The target is a VRR-NUC domain-containing protein.

Target sequence: MTPEKKVKQKVKKILKELSCYYCTPATGGYGFSGVPDFIVSYRGKFIGIECKANGNKPTALQEKNLNDIKNSLGQSLVVDETNVDMLECLILSSESNI

Starting binder: HLSPPELEVIAKKNGLGILFDRIFNSWEEVQALKKKAAELGDDGKDMMKKLNGMEKDVFGQFRAAKAERTKVLARQAEVEAAKAQ

Predicted structure:
Amino acid sequence: MTPEKKVKQKVKKILKELSCYYCTPATGGYGFSGVPDFIVSYRGKFIGIECKANGNKPTALQEKNLNDIKNSLGQSLVVDETNVDMLECLILSSESNI
Amino acid sequence: HLSPPELEVIAKKNGLGILFDRIFNSWEEVQALKKKAAELGDDGKDMMKKLNGMEKDVFGQFRAAKAERTKVLARQAEVEAAKAQ
């Protein structure tokens, strides 16, 4: 199992514990490129999560998608081994509702 | 139109959101300082030890906040069940 897949599995476990909606977009060559690994709805907040490992950064196209989400008033997250353990805390901060 | 118990639950949930935001910000500050301490090598060793302790405290705060959230969600379920009667 690749390090990035391990990060994705941790994210999936967290999302299941939060009772949120999520999906993992498929890119069988017909969809948009560079979409986040997880699309999430939590308490009405649209959240895009890009998973990375081993110090890798989002590609330019992945960054464009994350920025488009942020500019549309969604939340954009880059999650890796260094911050995945606090992902739940970050998502739960949305319970204050802005 | 919300009843007093419903308003109490909403207020507690808003307070929890603010608390989680503060906990996460504290964690980010600790991570930034740990990066700087690591750059100092042996000169940052004592600071790193203190920062590791602070990080443990942040995770402790998170666990306590999650326990309180569980209590609030249980109370919410009670309020909703009473309303459905």
């Amino acid at each position: 199992m690749t390090p990035e897949k391990k990060v994705k599995q941790k994210v999936k476990k967290i999302l299941k514990e939060l009772s949120c909606y999520y999906c993992t977009p498929a890119t069988g060559g017909y969809g948009f490129s560079g979409v986040p690994d997880f699309i999430v709805s939590y308490r009405g907040k649209f959240i895009g999560i890009e998973c990375k490992a081993n110090g890798n950064k989002p590609t330019a196209l992945q960054e464009k998608n994350l920025n488009d989400i942020k500019n549309s008033l969604g939340q954009s997250l880059v999650v890796d081994e260094t911050n995945v353990d606090m992902l739940e805390c970050l998502i739960l901060s949305s319970e204050s509702n802005i | 139109h919300l009843s007093p118990p419903e308003l109490e639950v909403i207020a507690k949930k808003n307070g929890l959101g603010i608390l989680f935001d503060r906990i996460f910000n504290s964690w980010e500050e600790v991570q930034a300082l740990k990066k700087k301490a690591a750059e100092l090598g042996d000169d940052g060793k004592d600071m790193m030890k203190k920062l590791n302790g602070m990080e443990k405290d942040v995770f402790g705060q998170f666990r306590a906040a999650k326990a309180e959230r569980t209590k609030v969600l249980a109370r919410q379920a009670e309020v909703e069940a009473a309303k459905a009667q």

All structures and outcomes here were predicted by computer, and none was measured in the lab.

The first mutant combined F24H, W27I and R69Y and was predicted to bind far more weakly than the starting design. On binder helix 1, F24 had rested against target M86, C89 and L90, and W27 against T82, N83 and M86. On helix 2, R69 had touched target L92, hydrogen-bonded to Y42 and formed a salt bridge with E95. The mutant had no reliable placement, perhaps because it gave up nonpolar surface and a charge pair together.

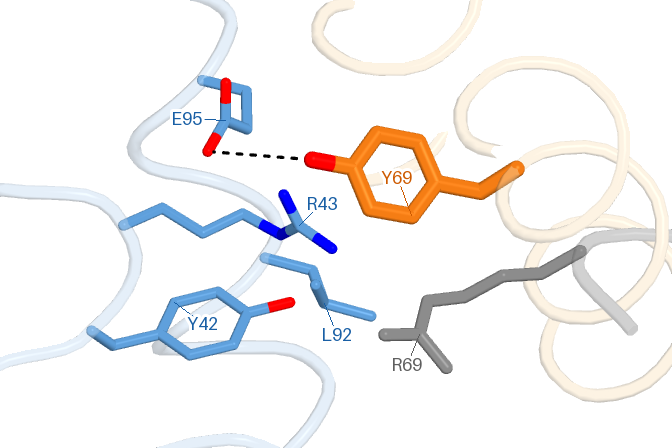
R69Y near target Y42, R43, L92 and E95, with the old side chain gray, the new one orange and target residues blue. Each close-up shows one of several predicted models, with close polar atoms joined by dashes; the text follows the consensus of the predictions, so the two can differ.

F20R, D21N and F24A together were expected to reduce affinity sharply. Binder F20 had covered target C89, L92 and S93, while D21 only grazed S93. No convincing complex emerged. Replacing one ring with a charge and the other with a methyl group probably left the greasy face of the target helix poorly covered.

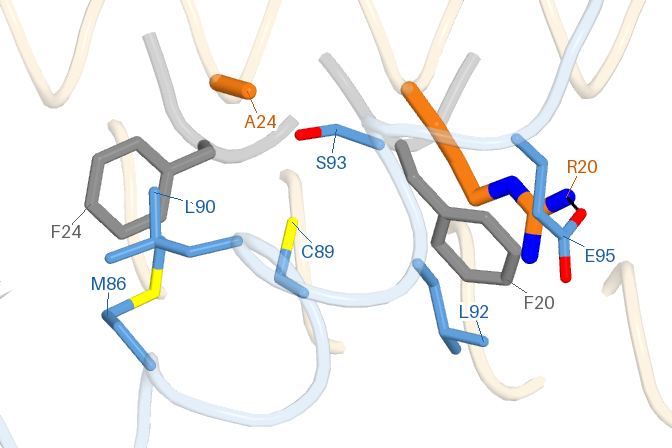
F20R and F24A beside target M86, C89, L90, L92, S93 and E95.

With G17S, I18F and F20Y, the design was a much poorer predicted binder. Binder G17 and I18 had only skimmed the end of that target helix and the following loop, whereas F20 had sat firmly on the helix. The binder shifted, and none of the new residues kept a stable contact. A hydroxyl at position 20 may have suited the nonpolar site badly, but its effect was not isolated.

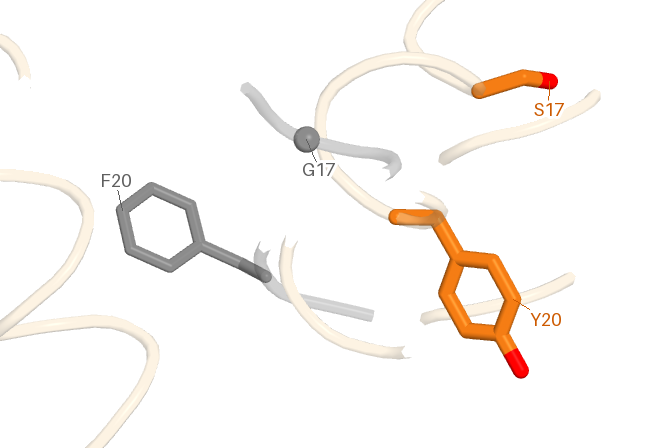
F20Y and G17S with the old binder overlaid on the new pose and no target residue near enough to draw.

The pair G17A and F62Y was predicted to be deleterious. Binder A17 remained marginal, like the glycine. On helix 2, F62 had lain against target E88 and C89; the tyrosine stayed on C89 and hydrogen-bonded to its backbone and to E88. These contacts did not explain the loss, although burying a hydroxyl can cost more than its hydrogen bonds repay.

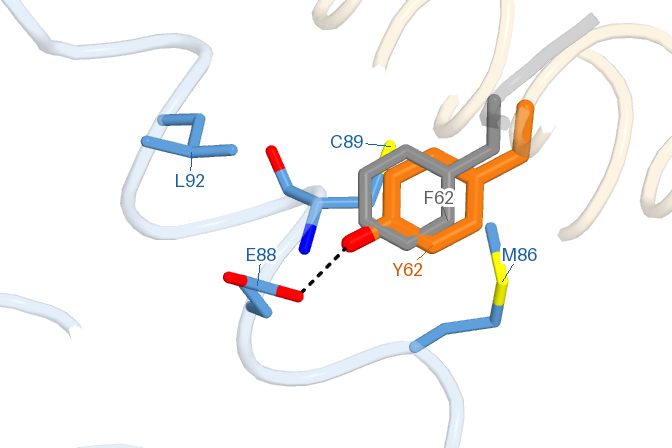
F62Y among target M86, E88, C89 and L92.

Next came K13R, G17Y and K66P, which were predicted to weaken binding greatly. Binder K13 had been near the like-charged target R43, and K66 had formed a salt bridge with target E88. The mutant could not be docked with any certainty. Proline removed that charge and tends to break helices, making it a plausible culprit.

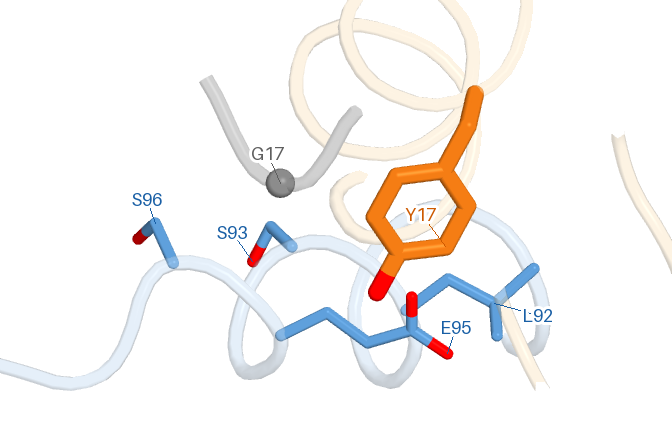
G17Y overlaid on the earlier pose, near target L92, S93, E95 and S96.

A mutant carrying I23V, K66R and R69M was also expected to lose much of its affinity, and its binding mode was unresolved. Valine shortened the binder side chain that had touched target C89, and methionine could not replace R69's salt bridge to target E95. K66R preserved the charge, but its own effect could not be separated out.

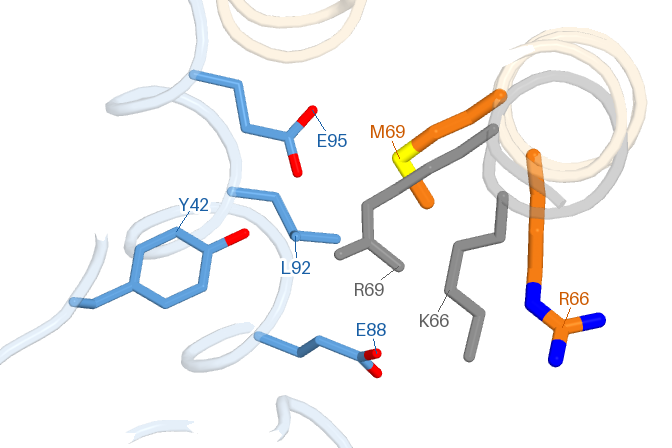
R69M and K66R overlaid on the earlier pose, with target Y42, E88, L92 and E95.

F24W, F62L and K66Q made a far poorer predicted binder, again without a dependable pose. They enlarged the binder ring on target M86, C89 and L90, removed the ring on E88 and C89, and neutralized the partner of E88. Hydrophobic character alone seemed not to be enough, with shape or charge also mattering.

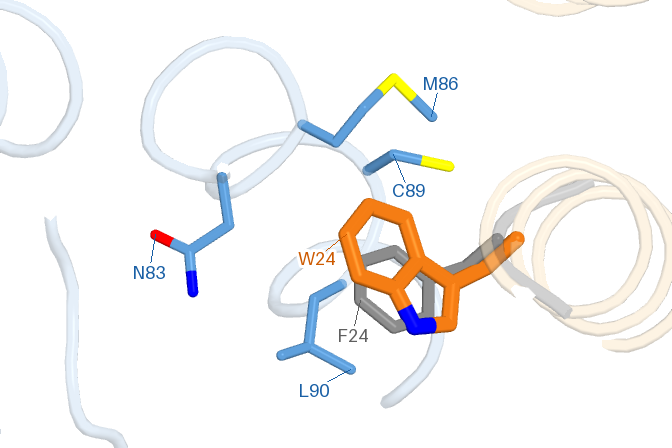
F24W overlaid on the earlier pose, beside target N83, M86, C89 and L90.

The combination D21K, W27Y and E80R was predicted to bind more tightly and became the running best. Binder Y27 kept the tryptophan's contacts with target N83 and M86 but not T82. K21 only brushed target S93, and R80 had no stable partner. Elsewhere, binder F24 reached target N83 and F62 reached M86 and L92, while F59 left D85. The smaller ring may have let the helices settle better, or the added positive charge may have suited the acidic residues of the target site.

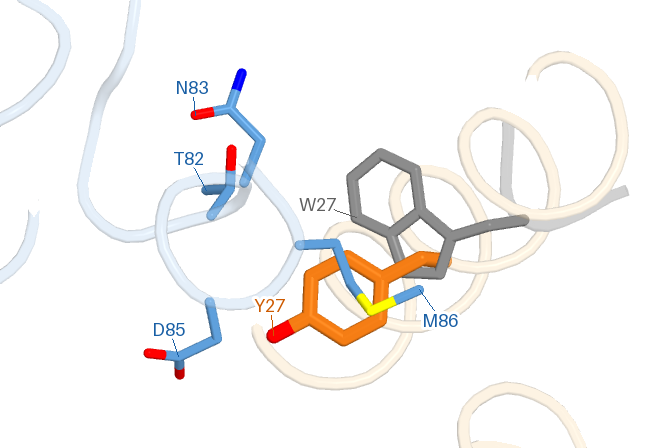
W27Y near target T82, N83, D85 and M86.

Adding K13R and E28P to that design was predicted to be strongly deleterious. In the running best, binder K13 had hydrogen-bonded to the backbone of target S96, and E28 to target N83. No trustworthy complex was found. Proline could not make the latter bond and may have distorted helix 1 right beside Y27.

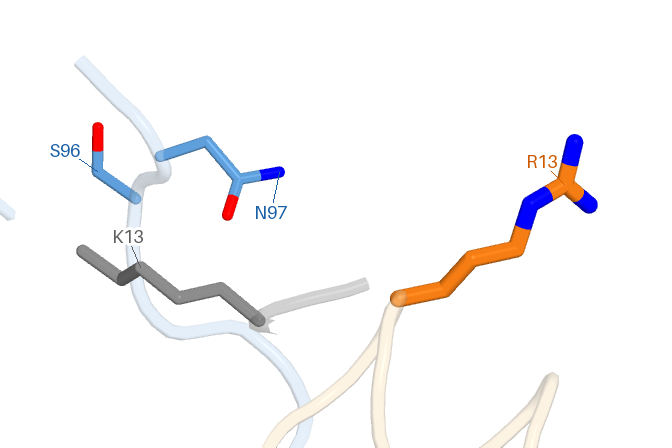
K13R overlaid on the earlier pose, near target S96 and N97.

G17R with D42Q was expected to enhance affinity, and both were carried forward. Where the binder's glycine had hardly reached the target, arginine lay along S93, S94 and E95 and hydrogen-bonded to N97. Binder K13 and Q76 also gained hydrogen bonds to the N97 backbone. Q42, in a binder loop, made no lasting contact, so the long, polar arginine was the likelier contributor.

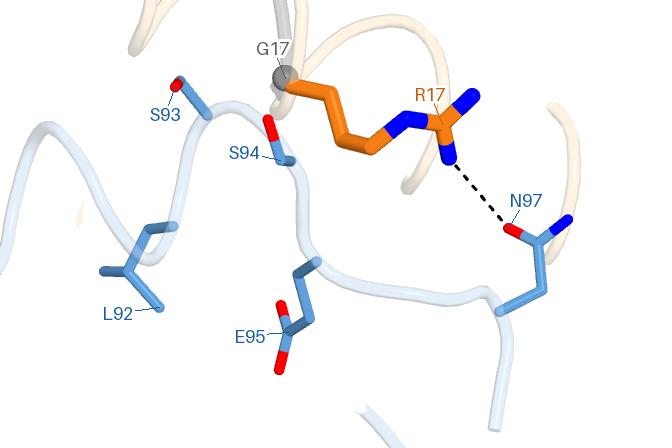
G17R alongside target L92, S93, S94, E95 and N97.

K36A and R75Y were predicted to be neutral and were not kept. Neither binder position engaged the target before or after. Binder K13 stopped resting on target N97 and Q76 lost its bond there, suggesting that these peripheral contacts counted for little.

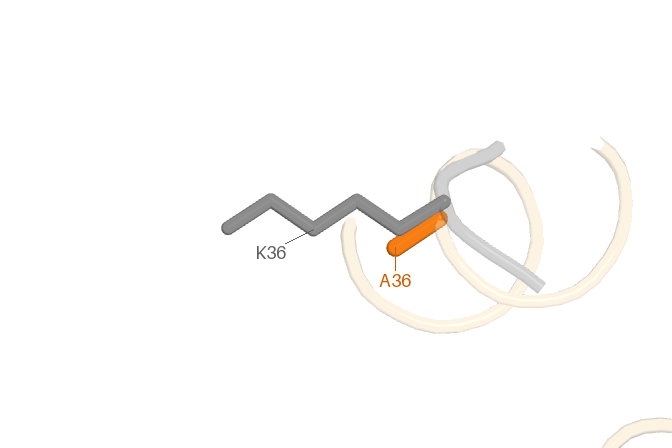
K36A, with no target residue close enough to draw.

N14R, K45E and K71A gave a better predicted binder and the new running best. Binder R14 only grazed target N97, as the asparagine had, and positions 45 and 71 had no steady target contact. The effect therefore looked indirect. Binder F24 gained target L77, Y27 hydrogen-bonded to N83, and E28 formed a salt bridge with K70. Binder K13 was no longer near the like charge of target R43, although R17 lost its contact with E95 and K21 its packing on S93.

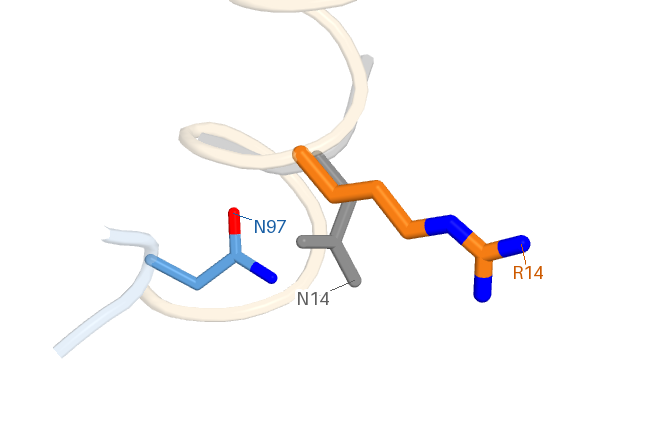
N14R near target N97, with the old binder overlaid on the new pose.

Against this design, K13T, F20T and F62K were expected to cut affinity severely. Binder K13 had touched target N97 and bonded to the I98 backbone, F20 had covered C89, L92 and S93, and F62 had spanned D85, M86, E88 and C89. The mutant found no credible position, probably because polar side chains had replaced two central rings.

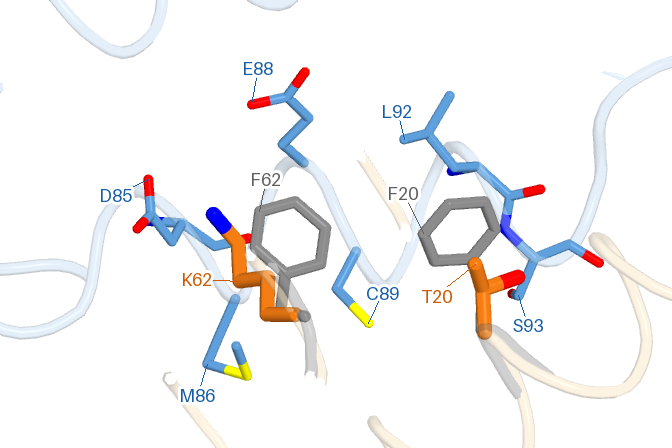
F62K and F20T overlaid on the earlier pose, with target D85, M86, E88, C89, L92 and S93.

The K21E and R69F mutant was predicted to bind much more weakly. Binder position 21 still only skimmed target S93. F69 kept the contact with target L92 but lost the salt bridge to E95, and the recently gained contacts with target L77 and K70 and the Y27 hydrogen bond to N83 disappeared. As with tyrosine and methionine at position 69, the missing positive charge may have mattered, and K21E made the binder more negative still.

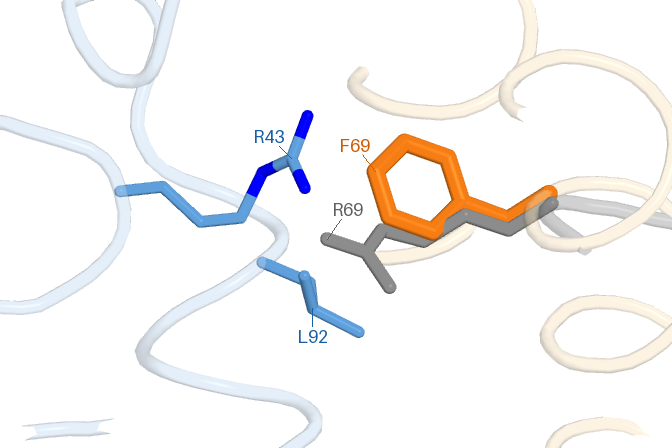
R69F near target R43 and L92, with the old binder overlaid on the new pose.

I10L, K13T and R17Y were predicted to be highly deleterious. Binder I10 and K13 had held target I98 and N97, but their replacements made no consistent contact. Y17 lay on target S94, E95 and S96 and bonded to the S96 backbone instead of N97. The binder shifted, losing the same L77, K70 and N83 interactions, so the tyrosine's contacts apparently did not compensate.

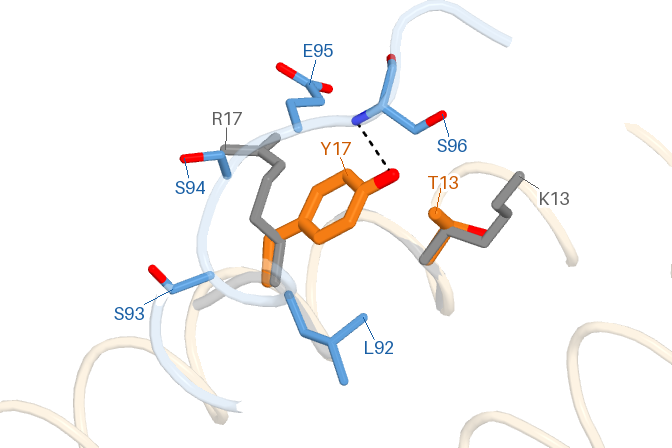
R17Y and K13T with target L92, S93, S94, E95 and S96, the old binder overlaid on the new pose.

F24L paired with Q76M was a far poorer predicted binder. Binder L24 touched target M86, C89 and L90 but no longer reached L77, while position 76 stayed marginal near target I98. Binder Y27 lost its hydrogen bond, E28 its salt bridge and F59 its contact with target N83, and R69 came close to the like-charged target R43. Given the results with histidine, alanine and tryptophan, phenylalanine probably had the size and shape this site needed.

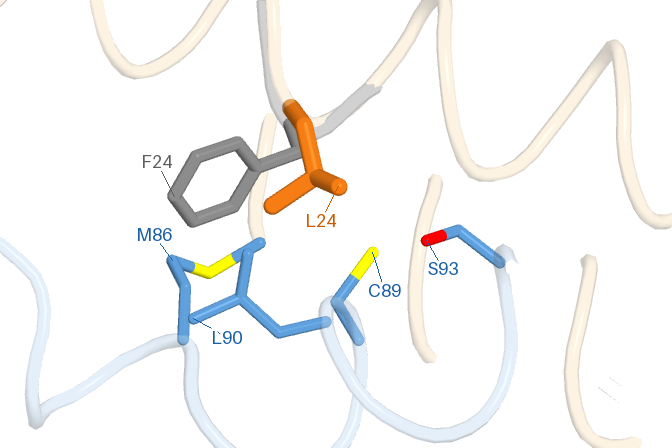
F24L near target M86, C89, L90 and S93, with the old binder overlaid on the new pose.

The best design overall carried N14R, G17R, D21K, W27Y, D42Q, K45E, K71A and E80R. It was predicted to bind far more tightly than the start, with a confidently modelled interface.

Final binder: HLSPPELEVIAKKRGLRILFKRIFNSYEEVQALKKKAAELGQDGEDMMKKLNGMEKDVFGQFRAAKAERTAVLARQAEVRAAKAQ

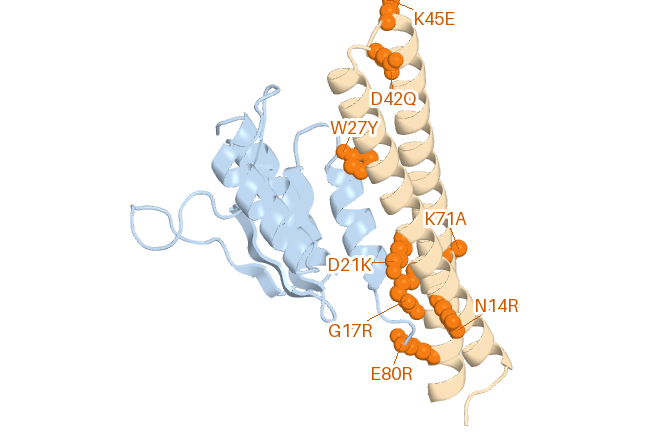
The final complex, with the target pale blue, the binder pale orange and side chains that differ from the start as orange spheres.

For this target, the predictions favored a nonpolar core of binder F20, I23, F24, F59 and F62 over target M86, C89, L90 and L92, with F24 also reaching L77. Around it, they favored matched charges: binder K66 with target E88, R69 with E95, and E28 with K70. The best design also used tyrosine at binder position 27 to hydrogen-bond to target N83, and I10, K13 and R17 to hold the target's tail at N97 and I98. The predictions argued against replacing F20, F24 or F62, even with similar residues, against removing the positive charge at 66 or 69, and against proline in either helix. Because every mutant carried several mutations, these preferences remain inferences about individual positions.